The surface this nanobody covers on ClpS, the bacterial adapter protein of the ATP-dependent Clp protease, is built from helices and neighbouring loops. It mixes methionines, valines and leucines with polar and charged side chains, several of them acidic.

Target sequence: MSDRKLSTREDADVLLEEELKEPRRFRVLLHNDDYTSMDFVVAVLIDIFRKSREQAMSIMLSVHEKGIGVCGVYTAEVAETKVAMVHARARAEGFPLRCSMEEV

Starting nanobody: DVQLVESGGGLVQAGGSLRLSCAASGFTFDNYDLYWGRQAPGKGREWVSGILVSSGFTYYADSVKGRFTISRDNAKNTLYLQMNNLKPEDTALYYCARIRWGSPRNEYWGQGTQVTVSS

Structure prediction before any mutation:
């Protein structure tokens, strides 16, 4: 009867190594467009990214000026959730607002 | 056509106050976010303050927080900037602006009003 349990030292080492590493970090980015309202962008930054009113206004204006702005830095799963939440809210309001993530 | 006309600038001593006005015409004033920008000699234009149309949220650059107050009077189609405790570094040409997020073609700027703060 053959052994059905397949386990290698390499697999265990990979799992241990990943548990010991610092979590990968991602920037979450907003991109400008010429249809999304500034009030909506500010509301997203406050509600989803937990920015103060002043921080949200500043980031919104930065996106307007530079085309792109950083909303925050998160682990991969959190960043993915934030991107999805932004897109869901934007599309529910009929806005084309784009949100993306990139590794730090 | 969209017009924005600034007034209220002038020469003032450090510590003094000025109130800038921006008379707007050619658009439905209370449908737009409005801003003050400034340009000091030899520098690029920077945002000073803004007020959002729906929320009424205001923005102030760090350098002016606590000293400047933006307001709007929809009945007069006029945007204001109350500037208190003026400093020499506030010396600049001040513009009001109507902007749409992400759209340079919808940026409208006035001709500006000069503010000069002597020490």
């Amino acid at each position: 009867m053959s052994d059905r349990k397949l386990s290698t030292r390499e697999d265990a080492d990979v799992l241990l190594e990943e548990e010991l590493k610092e979590p990968r970090r991602f920037r979450v980015l907003l991109h400008n467009d010429d249809y999304t309202s500034m009030d909506f962008v500010v509301a997203v930054l406050i509600d989803i990214f937990r920015k103060s009113r002043e921080q949200a206004m500043s980031i919104m204006l930065s996106v307007h000026e530079k085309g792109i702005g950083v909303c925050g830095v998160y682990t991969a799963e959190v960043a993915e959730t934030k991107v999805a939440m932004v897109h869901a809210r934007a599309r529910a309001e009929g806005f084309p607002l784009r949100c993306s993530m990139e590794e730090v | 056509d969209v017009q924005l006309v600034e007034s209220g600038g002038g020469l003032v001593q450090a510590g003094g106050s000025l109130r800038l006005s921006c008379a707007a015409s050619g658009f439905t004033f209370d449908n737009y976010d409005l801003y003050w920008g400034r340009q000091a000699p030899g520098k690029g234009r920077e945002w000073v303050s803004g007020i959002l149309v729906s929320s009424g949220f205001t923005y102030y650059a760090d350098s002016v927080k606590g000293r400047f107050t933006i307001s709007r009077d929809n009945a007069k189609n006029t945007l204001y900037l109350q500037m208190n405790n003026l400093k020499p570094e506030d010396t600049a040409l001040y513009y009001c602006a109507r902007i749409r997020w992400g759209s340079p073609r919808n940026e409208y700027w006035g001709q500006g009003t000069q503010v000069t703060v002597s020490s």

All structures and outcomes here are computed, and none has been tested experimentally. Numbering runs sequentially along each chain and follows no antibody scheme. Mutations are always in the binder, and each design is made from, and compared with, the best so far, called the reference.

I need a binder at least as good as the starting reference. Does Y35D+Y59R clear that bar?

Prediction: No, it falls short. Binder Y35 in CDR1 rests against target M38 and L61, and binder Y59 in CDR2 against target M57, S58 and L61. The variant cannot be placed reliably. Charges probably suit this largely nonpolar patch less well than aromatic rings, though neither mutation is tested alone.

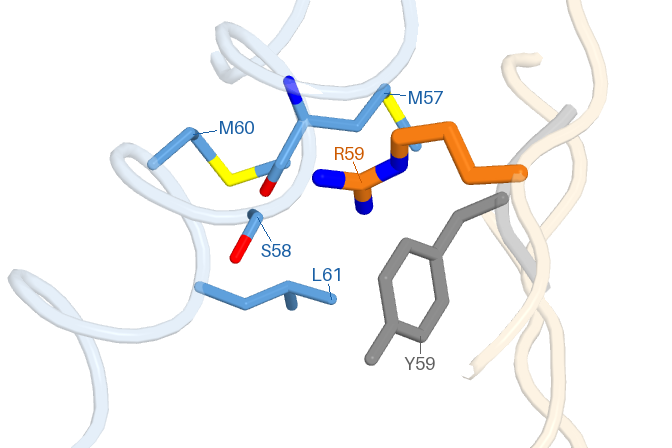
Y59R laid onto the reference pose, with the old side chain gray, the new one orange and target M57, S58, M60 and L61 blue. Dashes in these pictures mark polar contacts in a single prediction; the text counts only contacts that most of the models share.

Claim: the W101F variant and the reference bind about equally. True or false?

Prediction: False; the variant binds worse. Binder W101 in CDR3 nestles among target residues including T36, M38, V41, V63 and L97, and hydrogen-bonds to the backbone of target M60. Phenylalanine is smaller and lacks the ring NH, which may matter in this sequence background, but its position is uncertain.

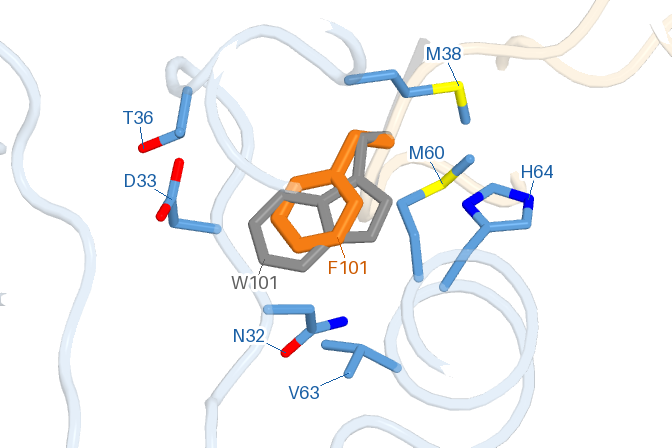
W101F among target N32, D33, T36, M38, M60, V63 and H64.

Is S54Q+E107D affinity-enhancing, affinity-reducing or neutral?

Prediction: Strongly affinity-enhancing, and it becomes the reference. Binder position 54 in CDR2 keeps its packing and backbone hydrogen bond with target D39, and position 107 in CDR3 still bonds to target H64. Nearby, binder R100, W101 and G102 gain hydrogen bonds to target H64, D33 and N32 respectively, while W101 loses its bond to target M60 and binder L52 leaves target M38. CDR3 may be better seated, but the credit belongs to the pair.

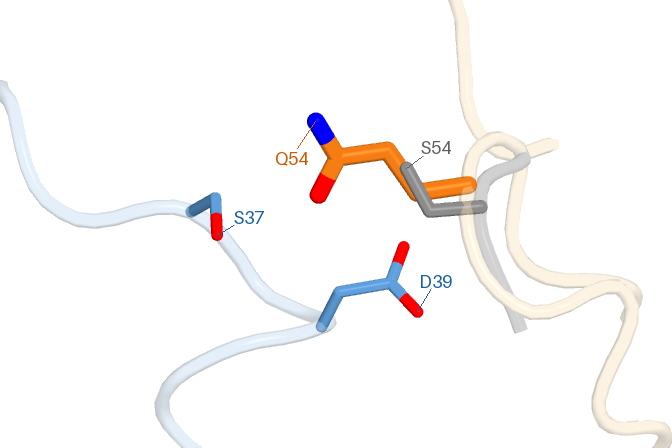
S54Q beside target S37 and D39.

With Q54R, would the binder hold the target more firmly?

Prediction: No, far less firmly. Binder Q54 lies against target D39, and although arginine could in principle pair with that acid, no dependable binding arrangement emerges. The longer, charged side chain may be hard to accommodate.

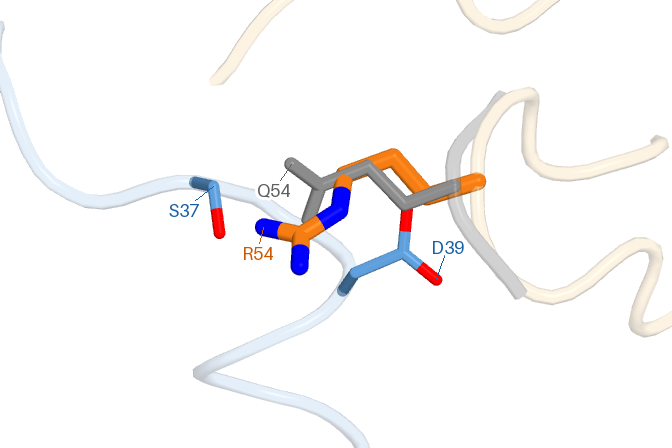
Q54R beside target S37 and D39.

How would binding shift if the binder took on F57D?

Prediction: It would likely weaken. Binder F57 in CDR2 touches target V42 and R53, whereas aspartate reaches only R53 and forms no salt bridge. Trading nonpolar surface for a charge that prefers water is the probable cost.

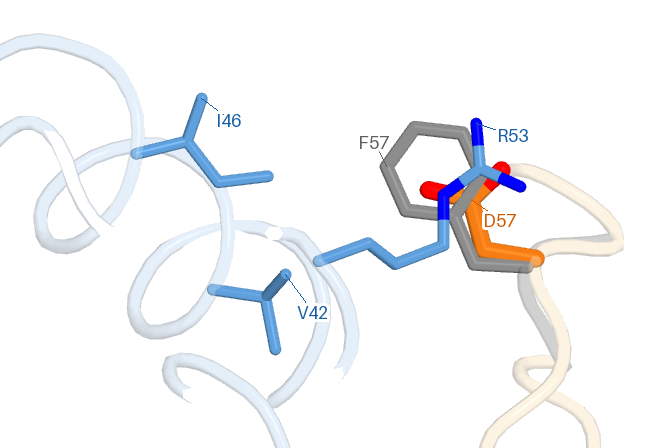
F57D near target V42, I46 and R53.

Which direction does binding move with Y59V?

Prediction: Sharply downward. The binder's tyrosine spans target M57, S58 and L61, while valine meets target E54 and M57. Binder framework residue W47 also loses its packing and hydrogen bond with target E65, suggesting that the large ring helps support this side of the interface.

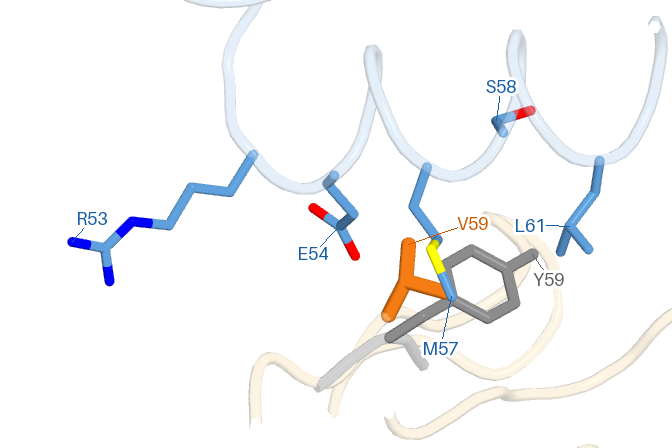
Y59V with target R53, E54, M57, S58 and L61.

I need to match the reference at least. Does Q54G clear that bar?

Prediction: No, it falls short. Glycine preserves the backbone hydrogen bond to target D39 but has no side chain to lay against it. That loss, perhaps with added loop flexibility, could explain the decline.

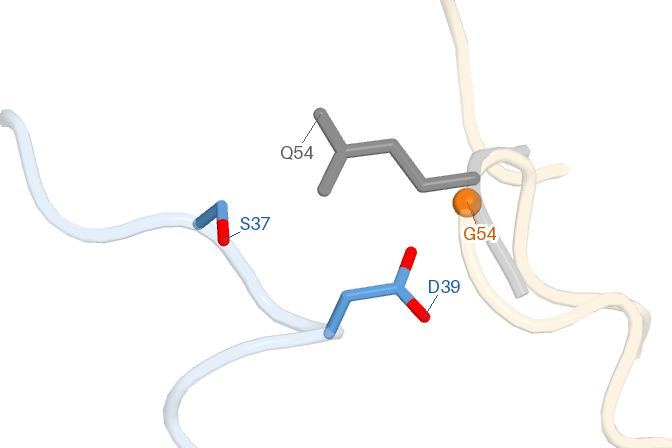
Q54G beside target S37 and D39.

Claim: I99F+S103A leaves binding about the same. True or false?

Prediction: False; the variant binds far worse. In CDR3, binder I99 leans on target M38, while S103 only grazes target N32, D34 and H64. The variant has no trustworthy placement. A rigid ring at 99 might crowd the interface, but the two effects cannot be separated.

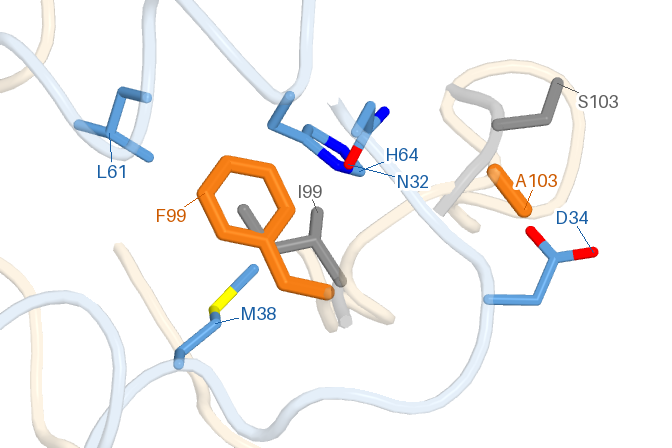
I99F+S103A with target N32, D34, M38, L61 and H64.

Does S55H count as affinity-enhancing, affinity-reducing or neutral?

Prediction: Strongly affinity-reducing. Binder S55 in CDR2 hydrogen-bonds to target D39 through both backbone and side chain. With histidine the complex is poorly defined, plausibly because a bulky ring cannot reproduce the small hydroxyl's close fit.

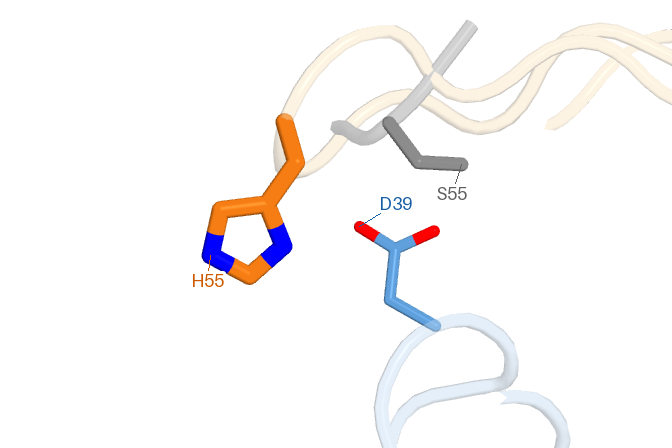
S55H beside target D39.

Would L52F give the binder a firmer hold?

Prediction: No, a much looser one. Binder L52 in CDR2 fits between target D39, V42 and M57. Phenylalanine is also hydrophobic, yet yields no convincing complex, so size and shape appear to matter here.

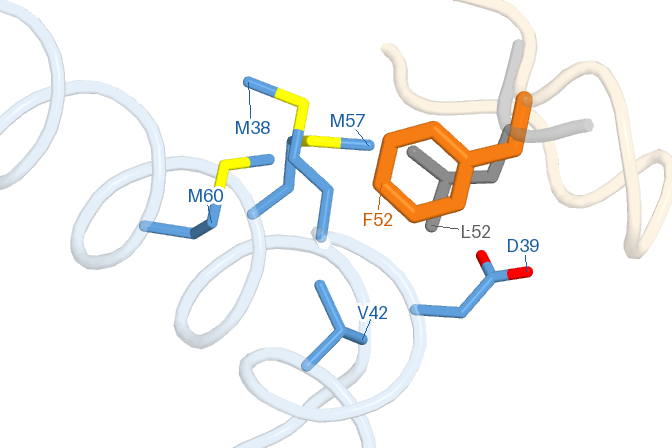
L52F among target M38, D39, V42, M57 and M60.

How would binding respond to V53N?

Prediction: It would likely weaken. At this CDR2 position, valine and asparagine alike only brush target D39. The contacts do not explain the difference.

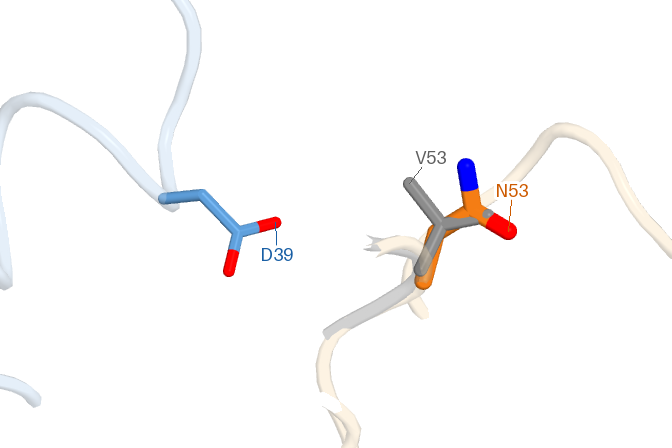
V53N near target D39.

Which way does binding move with D33A+F57I+I99L+W101F?

Prediction: Upward, and this design becomes the reference. In CDR1, binder A33 has little contact left with target M38, but removes a negative charge near target D39. Binder I57 touches target R53 and M57 in place of R53 and V42, and L99 reaches target H64 as well as M38.

Binder F101 occupies the tryptophan's site without its hydrogen bonds to target N32 and D33 or its packing against target M60 and H64. Binder Y35 also loses target M38, and Y59 loses target L61. Relief of charge repulsion may outweigh these losses, although no mutation is isolated. W101F, unfavourable alone in the starting design, can thus belong to a favourable combination.

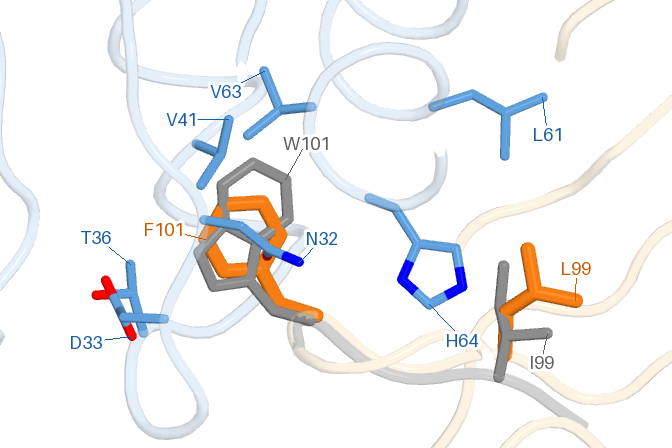
W101F+I99L with target N32, D33, T36, V41, L61, V63 and H64.

I need a binder no weaker than this reference. Does L52K qualify?

Prediction: No, it falls far short. Binder L52 here contacts target M38, D39, V42 and M57, and the lysine variant finds no reliable fit. Burying a charge among those nonpolar side chains probably costs more than the nearby acid repays.

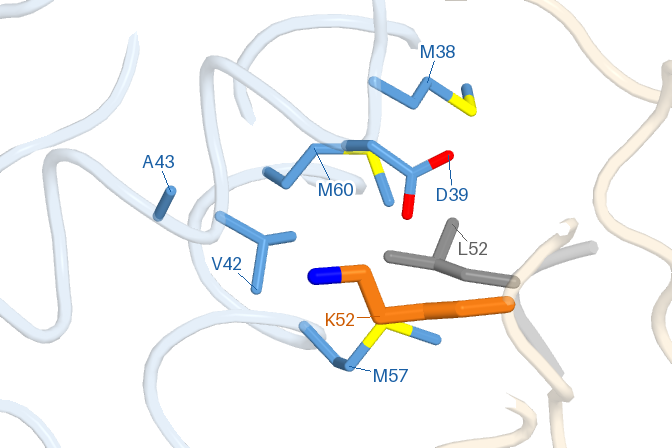
L52K laid onto the reference pose, with target M38, D39, V42, A43, M57 and M60.

Claim: the V53A variant binds about as well as the reference. True or false?

Prediction: False; it binds better and becomes the reference. Binder V53 has no consistent target contact, whereas A53 makes a backbone hydrogen bond to target D39. A side chain smaller than valine or asparagine may let the loop settle closer around the acid.

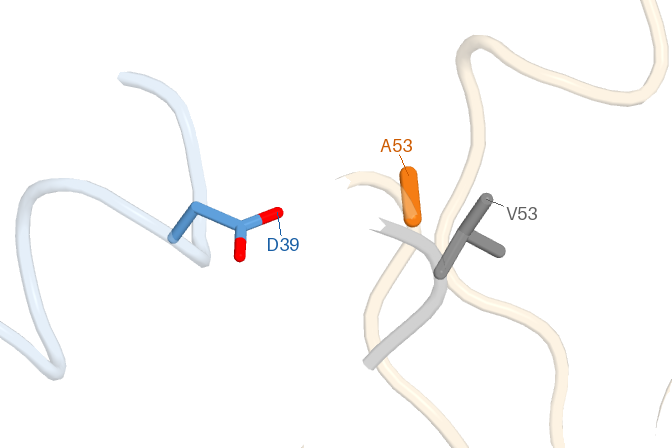
V53A near target D39.

Is G50S+Q54L affinity-enhancing, affinity-reducing or neutral?

Prediction: Strongly affinity-reducing. In CDR2, binder S50 presses on target M57, which glycine hardly reaches. Binder L54 still touches target D39 but loses the backbone hydrogen bond. Binder W47 also parts from target E65, and I57 from target M57. Either mutation could be shifting the binder's seating.

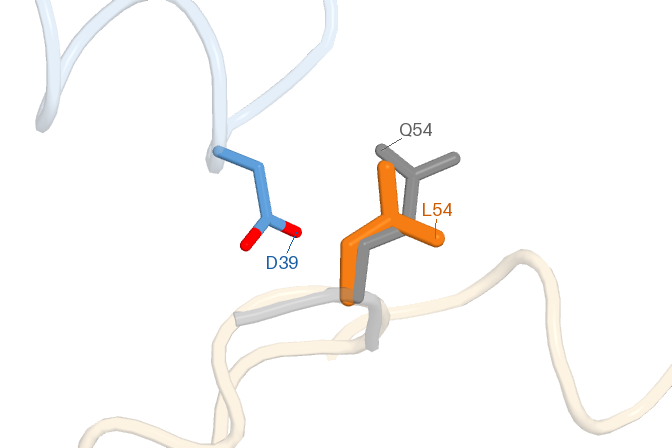
Q54L beside target D39.

With L52F+G102Y+S103T+D107H, would the binder hold on more firmly?

Prediction: No, far less firmly. In the reference, binder L52 meets target D39, V42 and M57, the G102 backbone bonds to target D33 and H64, and D107 bonds to target H64. Binder S103 only skims the surface. The variant's arrangement is unresolved. L52F is already unfavourable alone, and the CDR3 mutations may also disturb those bonds.

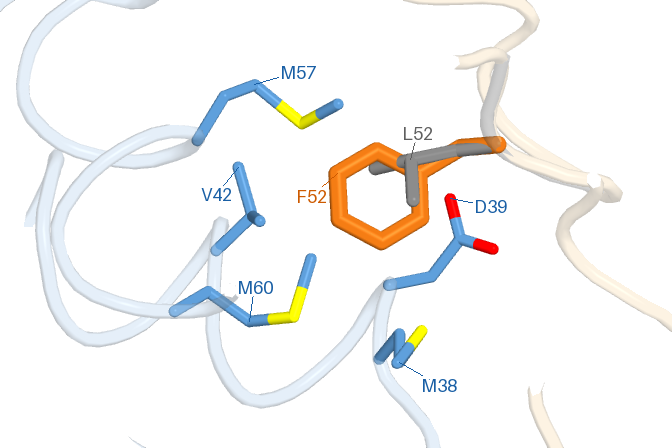
L52F laid onto the reference pose, with target M38, D39, V42, M57 and M60.

How would binding shift with Q54S+F101W?

Prediction: It would likely weaken greatly. Both mutations restore starting residues. Binder S54 keeps the contacts with target D39. Binder W101 hydrogen-bonds to target N32 and D33, and G102 gains a bond to target N32, but F101's contacts with target H31 and L97 and its backbone bond to target H64 disappear. Phenylalanine may fit this background better, though the loss of glutamine could also be responsible.

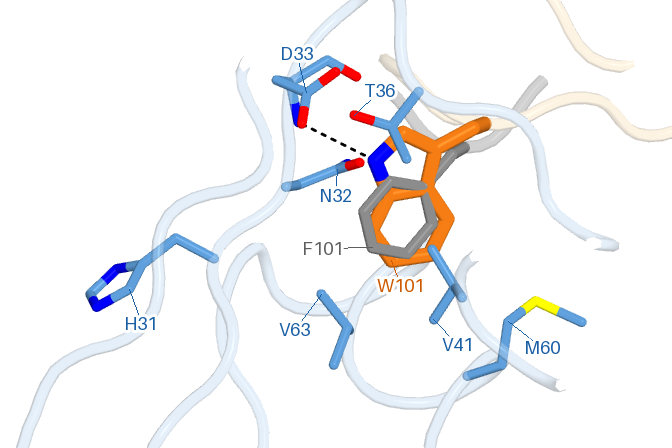
F101W among target H31, N32, D33, T36, V41, M60 and V63.

Which direction does binding take with F101T+D107Q?

Prediction: Steeply downward. Binder F101 fills a pocket that includes target M38, V41, M60, V63 and L97, and D107 bonds to target H64 while lying near target E65. The variant cannot be positioned with confidence. Glutamine removes a like charge, but threonine is probably too small and polar for the pocket; their separate effects are unknown.

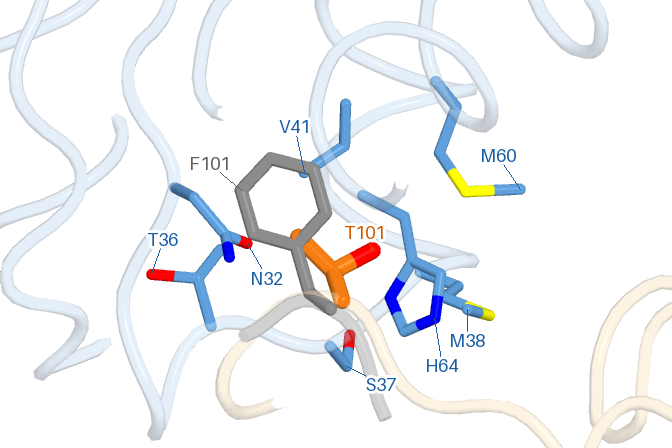
F101T among target N32, T36, S37, M38, V41, M60 and H64.

Which design comes out best overall?

The reference established by V53A, which carries D33A+V53A+S54Q+F57I+I99L+W101F+E107D. It is predicted to bind far better than the start, with a confidently modelled interface.

Final sequence: DVQLVESGGGLVQAGGSLRLSCAASGFTFDNYALYWGRQAPGKGREWVSGILAQSGITYYADSVKGRFTISRDNAKNTLYLQMNNLKPEDTALYYCARLRFGSPRNDYWGQGTQVTVSS

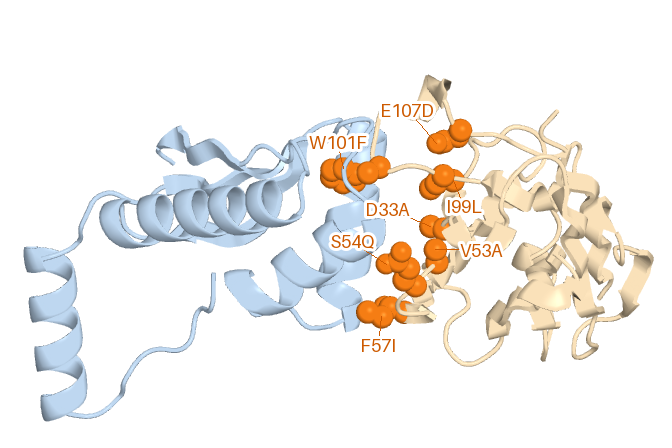
The whole final complex, with the target pale blue, the binder pale orange and side chains that differ from the start as orange spheres.

What does this target want from a binder?

The predictions favour an aromatic residue at binder position 101, filling the pocket around target M38, V41, M60, V63 and L97. Phenylalanine serves in the best design, where it arrives together with binder A33, I57 and L99. Around it, the CDR3 backbone bonds to target D33 and H64, and binder D107 also holds target H64.

At target D39, they favour a close array of CDR2 hydrogen bonds, with a small alanine at binder position 53, glutamine at 54 and serine at 55. Binder L52 supplies a closely fitting aliphatic side chain, while binder Y35, W47 and Y59 provide aromatic cover for target M57, L61 and E65. Binder K65 makes a salt bridge with target E54, though its contribution is untested.

The modelled results argue against extra bulk or charge at binder position 52, arginine or glycine at 54, histidine at 55, an acid at 57 and a short side chain at 59. An opposite charge nearby on the target is not reason enough to replace a residue that already fits.